The target is a DUF4440 domain-containing protein from Sphingopyxis, and the binder is a nanobody.

Target sequence: MQVIEAIAACDEALRTAMLAGDAEALEQLLADDMIFVDQQGVRRSRDDDIAAHRSGLLDLSSLDFRGDRLVRPYGDLASVVVTTDVAGSYGGTAFFGTFSYLRLWKQQGDRWQIILAQCTACPSSEL

Starting nanobody: EVQLVESGGGLVQAGGSLRLSCAASGFTVGLYTTTWYRQAPGKEREWVAAISNTGETRYADSVKGRFTISRDNSKNTVYLQMNSLKPEDTAVYYCNVVMVLGLLPSESYWGQGTQVTVSS

Predicted starting complex, target first:
């Protein structure tokens, strides 16, 4: 299997796990020491991400890509960039928005895990 | 410190108009979804209108055509323009922000609310 196809499959497994609120699947996809940088520049941990899904407060209803994932392999690393329309609720409060995600996957033996991710604002004002 | 402060409520006759403000501090409001909710006495909190980080707006069917949500990023403030007000619009109005964080959102913030009373 080509690395690009393998990473696309891993990144799709992430999308599916997020939509299902599947904390066990997320634990397999997120490295123990993963760093997530939110759109305010705040650093968040893997445990913060897992806790949100386990809380029952987060209910994602859609994660729809605008276009294809941009996947770039770099040896045992690969980057994914994708613009995503997100909708759902948190604590019963609806939300929706469009975000550009960067995710860095690292090969950990025979599996890939996210070690670094960032979300930024989508420049939709240009469309 | 993250804060949301609603203002602009009051007493108004049916058919009148009010503009509510939700002033945000401690964060950039335009990065997130801001939602107006309302709660009448003895009733459950009702979703009213929302504006996303890209400026996309959504409305409850009961307020479409009468209410307009907007945002002024230079003032870090979200507005709810309420026109053609009806007695059934009487409620405490709350603004809420969900901080959606890439992979997972982790926080939601509420204001204290502002009373809107529509008399017949």
């Amino acid at each position: 299997m080509q690395v690009i196809e393998a990473i696309a499959a891993c990144d799709e497994a992430l999308r599916t796990a997020m939509l299902a609120g599947d904390a066990e699947a997320l634990e397999q996809l997120l490295a123990d020491d993963m760093i997530f940088v939110d759109q305010q520049g705040v650093r968040r941990s893997r445990d913060d991400d897992i806790a949100a899904h386990r809380s029952g407060l987060l209910d994602l209803s859609s994660l729809d890509f605008r276009g294809d994932r941009l996947v770039r392999p770099y040896g045992d690393l690969a980057s994914v960039v994708v613009t995503t329309d997100v909708a759902g609720s948190y604590g019963g409060t609806a939300f929706f928005g469009t975000f550009s995600y960067l995710r860095l996957w690292k090969q950990q033996g025979d599996r890939w895990q996210i070690i670094l991710a960032q979300c930024t604002a989508c420049p939709s004002s240009e469309l | 410190e993250v804060q949301l402060v609603e203002s602009g409520g009051g007493l108004v006759q049916a058919g009148g108009s009010l503009r509510l403000s939700c002033a945000a501090s401690g964060f950039t409001v335009g990065l997130y979804t801001t939602t107006w909710y309302r709660q009448a006495p003895g009733k459950e909190r009702e979703w009213v209108a929302a504006i996303s980080n890209t400026g996309e707006t959504r409305y409850a069917d009961s307020v479409k055509g009468r209410f307009t949500i907007s945002r002024d990023n230079s003032k870090n403030t979200v507005y709810l323009q309420m026109n053609s007000l009806k007695p059934e619009d009487t409620a405490v109005y709350y603004c809420n922000v969900v901080m959606v964080l890439g992979l997972l959102p982790s926080e939601s913030y509420w204001g204290q609310g502002t009373q809107v009373t529509v008399s017949s």

The site spans strands, helices and loops. The nanobody's CDR1 meets target Q39 and Q40, CDR2 lies along the strand carrying target F96 and T98, and CDR3 reaches toward target F36, D49 and Y90. Residues are numbered sequentially along each chain, not by an antibody scheme.

All structures and effects on binding here come from computer modelling, not measurement. Each round mutates the parent sequence, meaning the best design so far, and is compared with it.

## Round 1: positions 52 and 101

The binder changes from S to G at position 52 in CDR2 and from L to R at position 101 in CDR3. S52 rests on target F96, while L101 lies against target D38 and R44.

Predicted affinity increases, and both mutations enter the parent sequence. G52 only grazes F96, and R101 forms a salt bridge with D38, though it sits near the like charge of R44. Either the charge pair or the extra room beside the target strand could explain the gain.

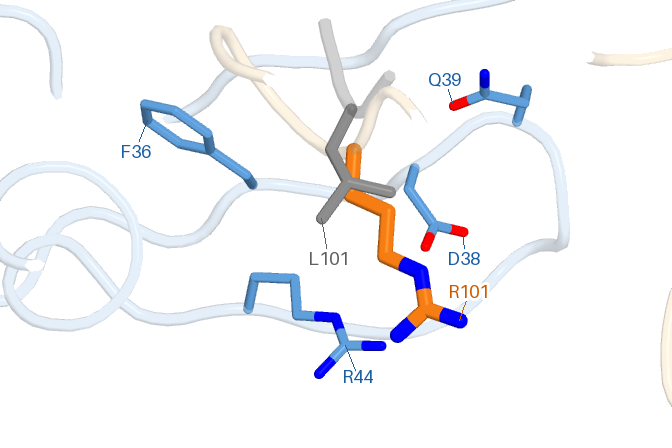
L to R at position 101, with the old side chain gray, the new one orange, and target F36, D38, Q39 and R44 blue. Only one of the repeated predictions is pictured each time, with dashes for its possible hydrogen bonds; the description keeps to bonds found in a majority of the models.

## Round 2: positions 31 and 53

Next come L to F at position 31 in CDR1 and N to D at position 53 in CDR2. In the parent sequence, L31 touches target A121, and N53 contacts target G97 and hydrogen-bonds to the backbone of T98.

The pair gives a predicted loss and is dropped. Both new residues keep these contacts, so the cause is unclear. Aspartate lacks asparagine's hydrogen-bond donor and may be costly to bury, but the larger ring at 31 could also be responsible.

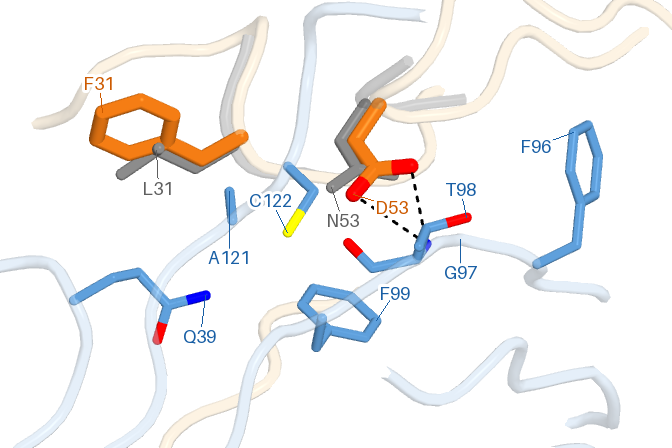
L to F at position 31 and N to D at position 53, near target G97, T98 and A121.

## Round 3: positions 33 and 106

This round combines T to R at position 33 in CDR1 with S to Y at position 106 in CDR3. T33 touches target F95 and F96 and hydrogen-bonds to the F96 backbone. The backbone of S106 hydrogen-bonds to target Y90.

Predicted affinity decreases sharply, and the parent sequence stands. The model cannot place this variant reliably, so there are no new contacts to interpret. Both replacements are much larger, making crowding plausible at either position.

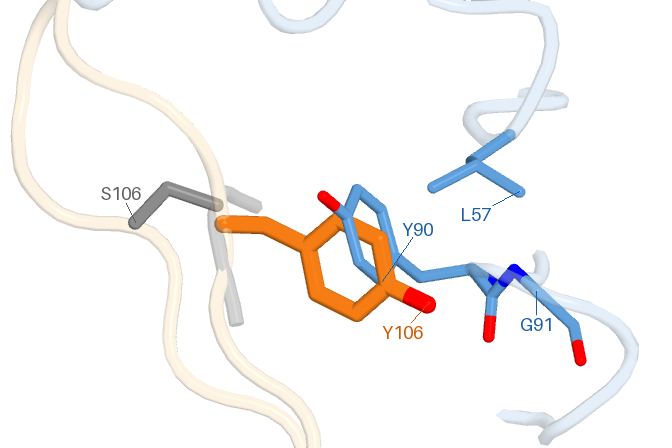
S to Y at position 106, laid onto the parent's pose, with target L57, Y90 and G91.

## Round 4: position 52

A single mutation, G to V at position 52, replaces a binder residue that just brushes target F96.

The result is a predicted loss, so glycine stays. V52 reaches target G97, but binder T33, N53 and E56 lose contacts with target F95, G97 and F96, respectively. The branched side chain seems to prop its neighbors away from the strand, an example of a new contact costing more than it brings.

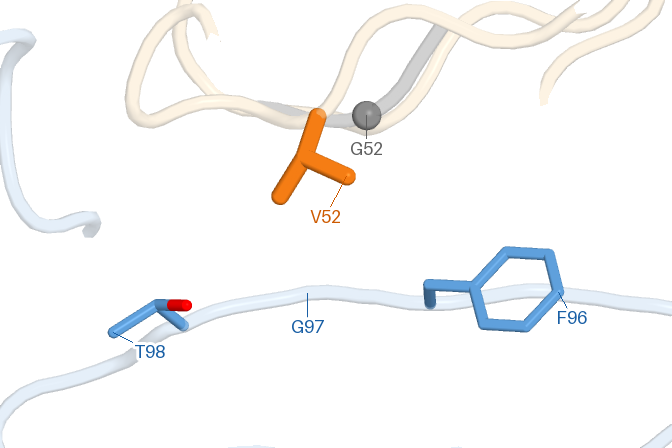
G to V at position 52, beside target F96, G97 and T98.

## Round 5: positions 33 and 103

Here the mutations are T to S at position 33 and L to F at position 103 in CDR3. T33 sits against target F95 and F96. L103 contacts target M18, L30, F36 and D49, with a backbone hydrogen bond to D49.

A large predicted gain follows, and both are carried forward. S33 keeps the hydrogen bond to the F96 backbone. F103 retains leucine's packing partners and also reaches target L14, M34, R103, I114 and A117, while the backbone bond to D49 now comes from binder L104. The ring probably fills a largely hydrophobic pocket more completely, although serine's share cannot be separated out.

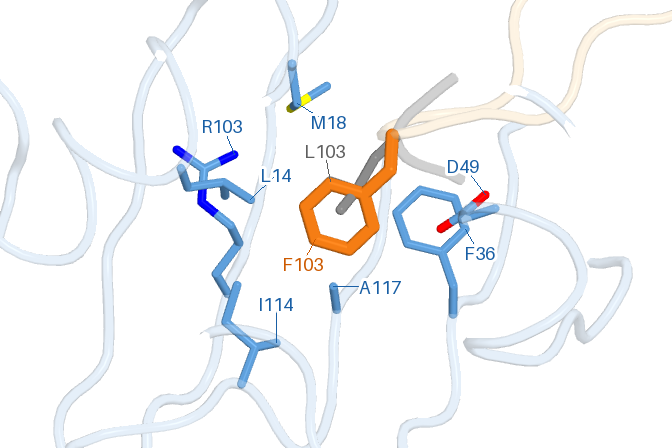
L to F at position 103, among target L14, M18, F36, I114 and A117.

## Round 6: position 33

The binder goes from S to Y at position 33, where serine touches target F96 and hydrogen-bonds to its backbone.

The predicted loss is large, the complex has no dependable structure, and serine is retained. Tyrosine likely cannot fit where a short hydroxyl side chain meets the strand. Crowding here would also account for the arginine variant in round 3.

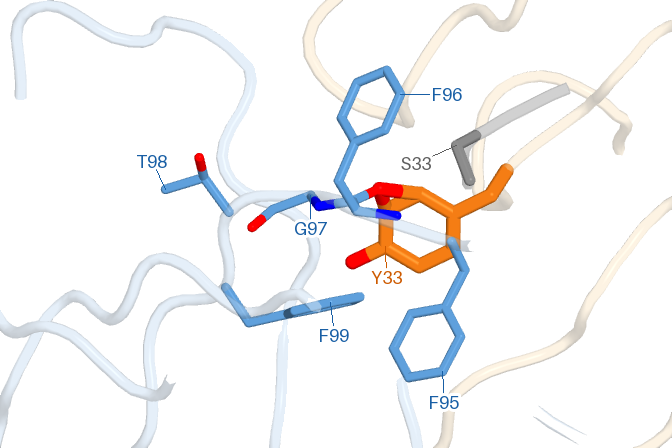
S to Y at position 33, along target F95 to F99.

## Round 7: position 31

This mutation is L to H at position 31, the CDR1 residue resting against target A121.

Predicted affinity decreases, leaving the parent sequence in place. H31 still touches A121, but binder T54 loses its hydrogen bonds to target S125, and binder F103 loses contact with target D49. A flat, polar ring may fit less well than leucine and shift the binder, though the link to these distant changes is uncertain.

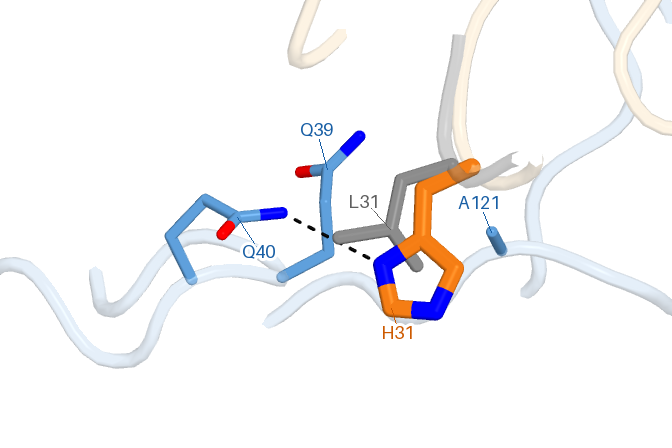
L to H at position 31, near target Q39, Q40 and A121.

## Round 8: position 53

With N to A at position 53, the binder exchanges a side chain that hydrogen-bonds to the backbones of target T98 and C122.

This brings a large predicted loss and is discarded. No trustworthy binding arrangement emerges. Alanine's methyl group cannot make hydrogen bonds, which suggests that the amide helps anchor CDR2 between two stretches of the target chain.

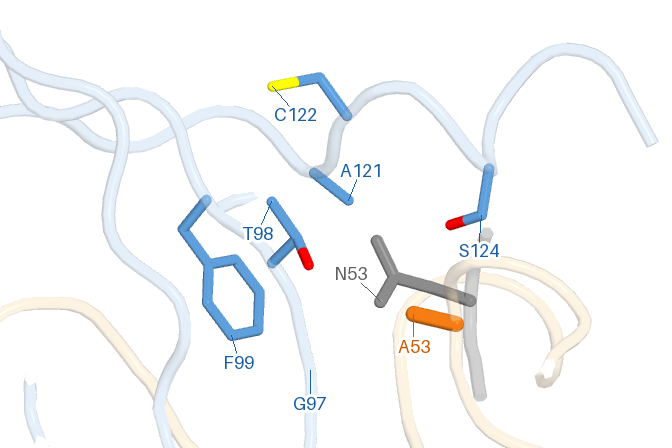
N to A at position 53, with target T98, F99 and C122.

## Round 9: positions 32 and 104

Y to A at position 32 in CDR1 accompanies L to I at position 104 in CDR3. Y32 lies against target Q39 and Q40 and hydrogen-bonds to Q40. L104 makes a backbone hydrogen bond to target D49.

Together they produce a predicted loss, and neither is kept. A32 has no lasting contact with the target, and I104 only skims D49. Removing the tyrosine ring and adding a branch close to the CDR3 backbone could each weaken the fit.

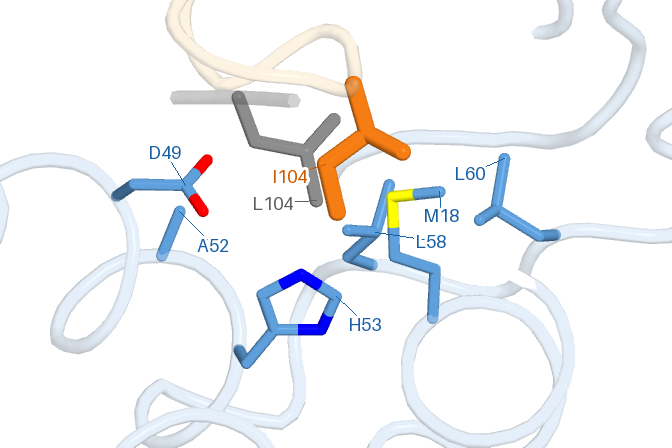
L to I at position 104, with target M18, D49, H53 and L58.

## Round 10: position 105

In CDR3, P to L at position 105 replaces a proline that lies against target D48 and D49.

Predicted affinity increases, and leucine joins the parent sequence. L105 touches target R44, D49 and A52, and its backbone hydrogen-bonds to D49. Binder F103 also gains a backbone bond to D49, and binder L104 reaches target M18. Unlike proline, leucine has a backbone NH to donate, which probably helps the loop settle around the aspartate.

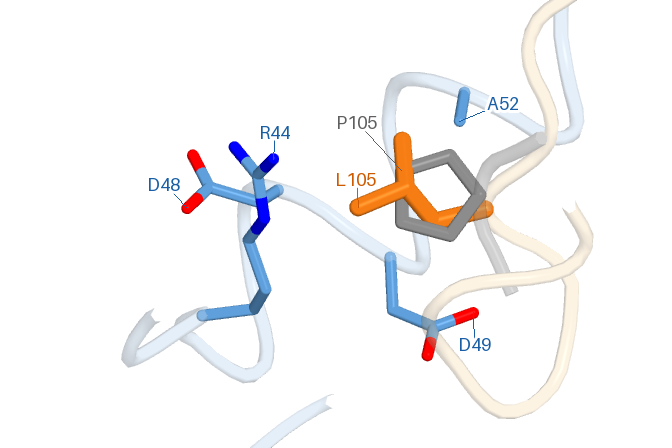
P to L at position 105, with target R44, D48, D49 and A52.

## Round 11: positions 104 and 106

Now CDR3 receives L to F at position 104 and S to F at position 106. L104 contacts target M18, L26, H53 and L58, and its backbone bonds to D49. S106 touches target L58 and Y90.

The outcome is a predicted loss, so the parent sequence is unchanged. F104 additionally reaches target G21, D22 and A23, and F106 adds target F95 and a backbone bond to Y90. However, binder Y32 loses its hydrogen bonds to target Q39 and Q40, and binder L31 leaves target A121. The extra bulk may improve local packing at the expense of CDR1.

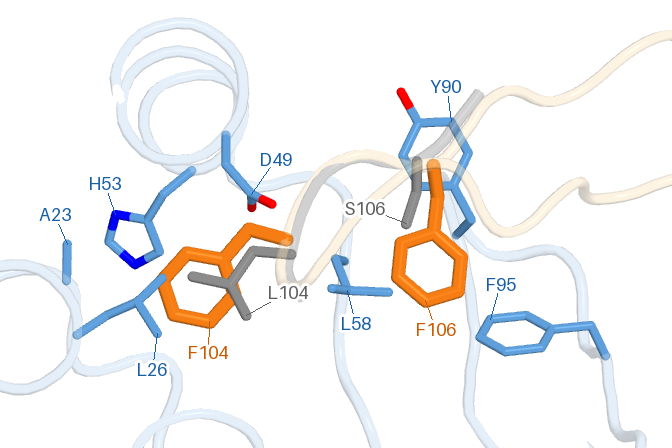
L to F at position 104 and S to F at position 106, with target L26, H53, L58, Y90 and F95.

## Round 12: position 101

R to L at position 101 restores the binder's starting residue. The arginine has a salt bridge with target D38 and lies close to target R44.

Predicted affinity is essentially unchanged, and arginine stays. Leucine rests against both D38 and R44. Attraction to one may be offset by repulsion from the other, leaving arginine little advantage. This hints that glycine 52 mattered more in round 1, although the rest of the binder has since changed.

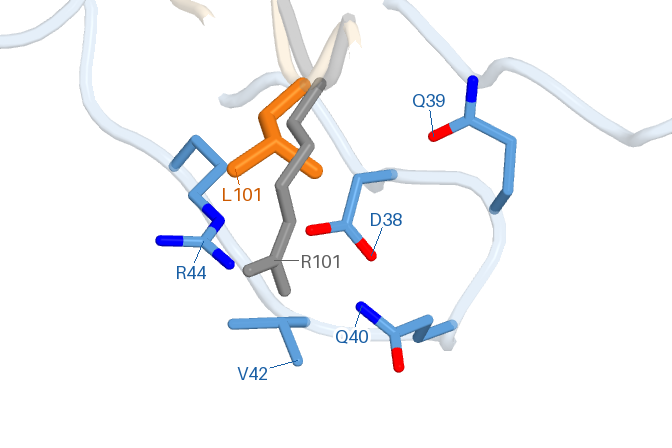
R to L at position 101, near target D38, V42 and R44.

## Round 13: positions 27 and 103

F to W at position 27 in CDR1 is paired with F to L at position 103. F27 makes only glancing contact with target Q40, whereas F103 sits in the pocket lined by target L14, M18, F36 and I114.

Predicted affinity decreases, and both mutations are set aside. W27 remains peripheral. L103 keeps target L30, M34 and F36 but no longer reaches residues such as L14, I114 and A117, and binder Y32 loses its hydrogen bonds to the target glutamines. An underfilled pocket is the likelier cause, consistent with round 5, though neither round isolates position 103.

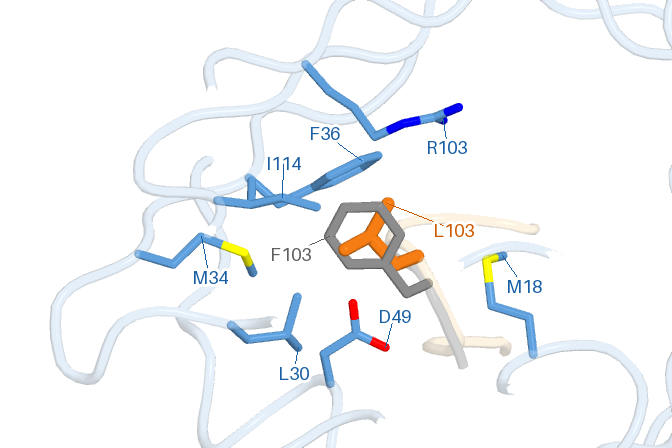
F to L at position 103, among target M18, L30, M34, F36 and I114.

## Round 14: positions 102 and 108

The mutations, both in CDR3, are G to V at position 102 and S to D at position 108. G102 lightly touches target F36 and D49, and S108 rests on target Y90.

They cause a large predicted loss and are not adopted. V102 presses against target F36 and Y101, D108 still meets Y90, and binder Y32 loses its hydrogen bond to target Q39. These changes do not readily explain so large an effect. Valine may restrict a turn that needs glycine's flexibility, or aspartate's charge may be unwelcome beside the aromatic ring.

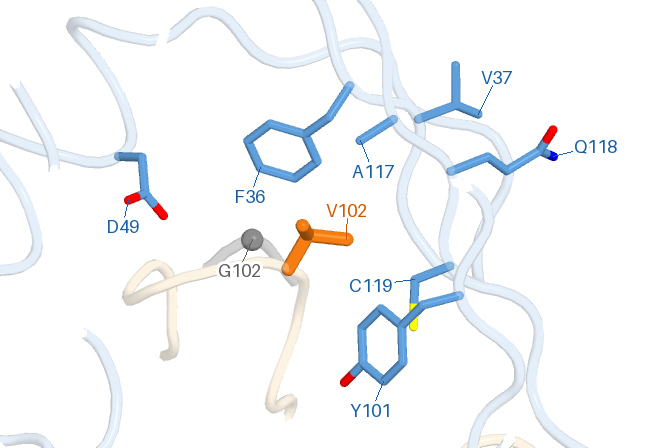
G to V at position 102, with target F36, D49 and Y101.

## Round 15: position 53

N to H at position 53 puts a ring in place of the binder amide that bonds to the backbones of target T98 and C122.

Predicted affinity decreases steeply, and asparagine remains. The model finds no convincing placement for the variant. Histidine can form hydrogen bonds, but its size and geometry probably do not match these backbone groups.

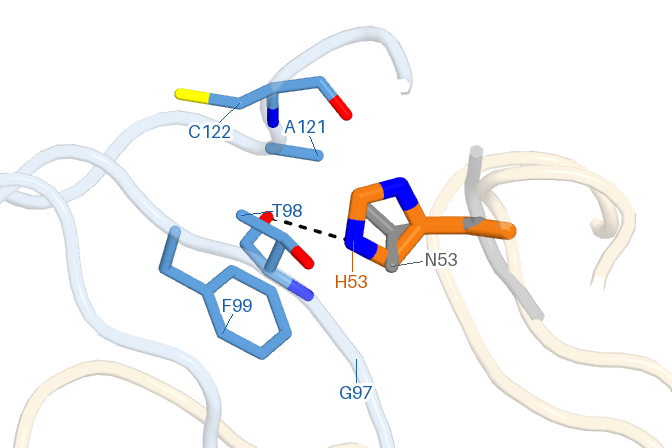
N to H at position 53, near target G97, T98 and C122.

## Round 16: position 53

N to M at position 53 alters the same link to the backbones of target T98 and C122, this time with a flexible, nonpolar chain.

A large predicted loss results, again without a reliable structure, and the mutation is dropped. Alanine, histidine and methionine all fare much worse than asparagine, suggesting a need for both its shape and its polarity. Aspartate, closest in shape, at least held the T98 bond in round 2.

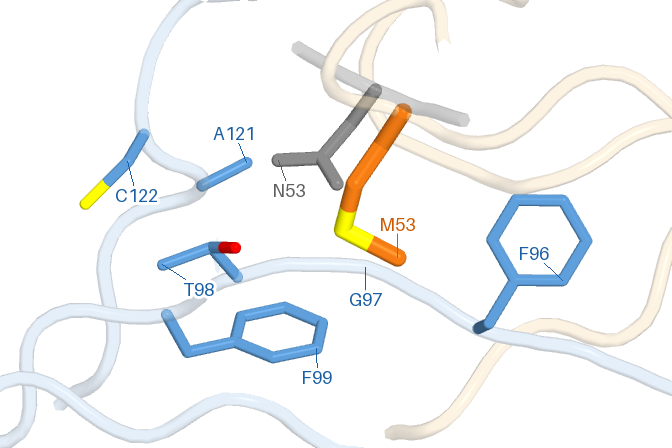
N to M at position 53, with target T98, F99, A121 and C122.

## Round 17: position 100

The mutation is V to L at position 100 in CDR3. Valine touches target F95, and its backbone hydrogen-bonds to target Q39.

There is a predicted gain, and leucine is carried forward. L100 keeps the bond to Q39 but has no steady contact with F95, so the contacts do not explain the improvement. Moving the branch farther from the backbone might ease the loop's shape.

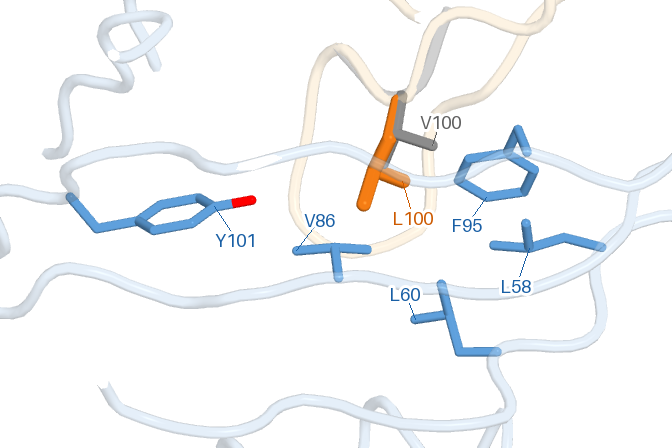
V to L at position 100, with target L58, L60, V86, F95 and Y101.

## Round 18: position 31

L to R at position 31 replaces a binder leucine that now contacts target Q39, Q40 and A121.

The predicted loss is large, and leucine stays. R31 keeps only A121. Binder Y32 loses its bond to Q39 and its packing against Q40, and binder S33 loses packing against target F96, although binder L100 picks up target F95 and F99. A long, charged side chain appears to unsettle CDR1. Together with the histidine and phenylalanine variants, this suggests a preference for a medium-sized aliphatic residue.

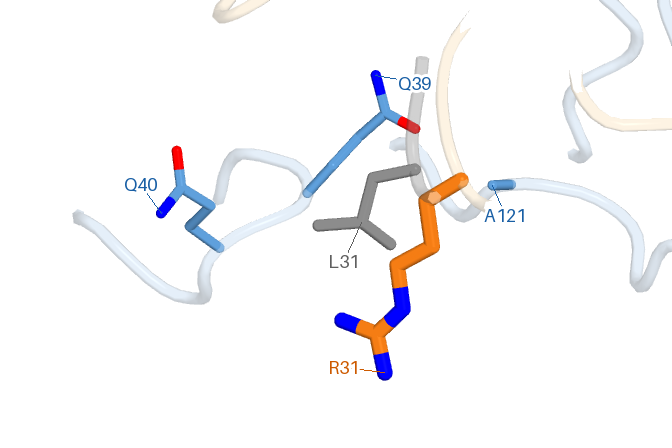
L to R at position 31, beside target Q39, Q40 and A121.

## What the predictions favor

The best design overall comes from round 17 and shows a large predicted gain over the start, with a confidently modelled interface. It differs from the starting nanobody by S33, G52, L100, R101, F103 and L105.

Final sequence: EVQLVESGGGLVQAGGSLRLSCAASGFTVGLYSTTWYRQAPGKEREWVAAIGNTGETRYADSVKGRFTISRDNSKNTVYLQMNSLKPEDTAVYYCNVVMLRGFLLSESYWGQGTQVTVSS

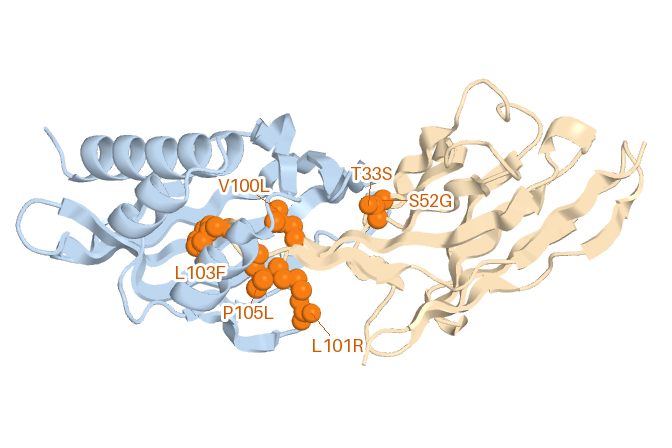
The whole final complex, with the target pale blue, the binder pale orange, and side chains that differ from the start as orange spheres.

In CDR3, the predictions favor phenylalanine at binder position 103, filling the pocket around target L14, M18, F36 and I114. Leucines at 104 and 105 pack nearby, and the backbone of all three residues hydrogen-bonds to target D49. Leucine is also preferred to valine at 100, while 101 accepts arginine or leucine. Glycine at 102 and serines at 106 and 108 are the safer choices, though their replacements appear only in pairs.

Along the target strand from F95 to T98, the predictions favor small, precisely placed residues: a short hydroxyl side chain at binder 33, glycine at 52, and asparagine at 53 to bridge the backbones of target T98 and C122. Binder L31 and Y32 hold CDR1 against target Q39 and Q40.

The changes to avoid are bulk at 33 or 52, replacing N53, a ring or positive charge at 31, and extra CDR3 packing that comes at the cost of the contacts made by CDR1.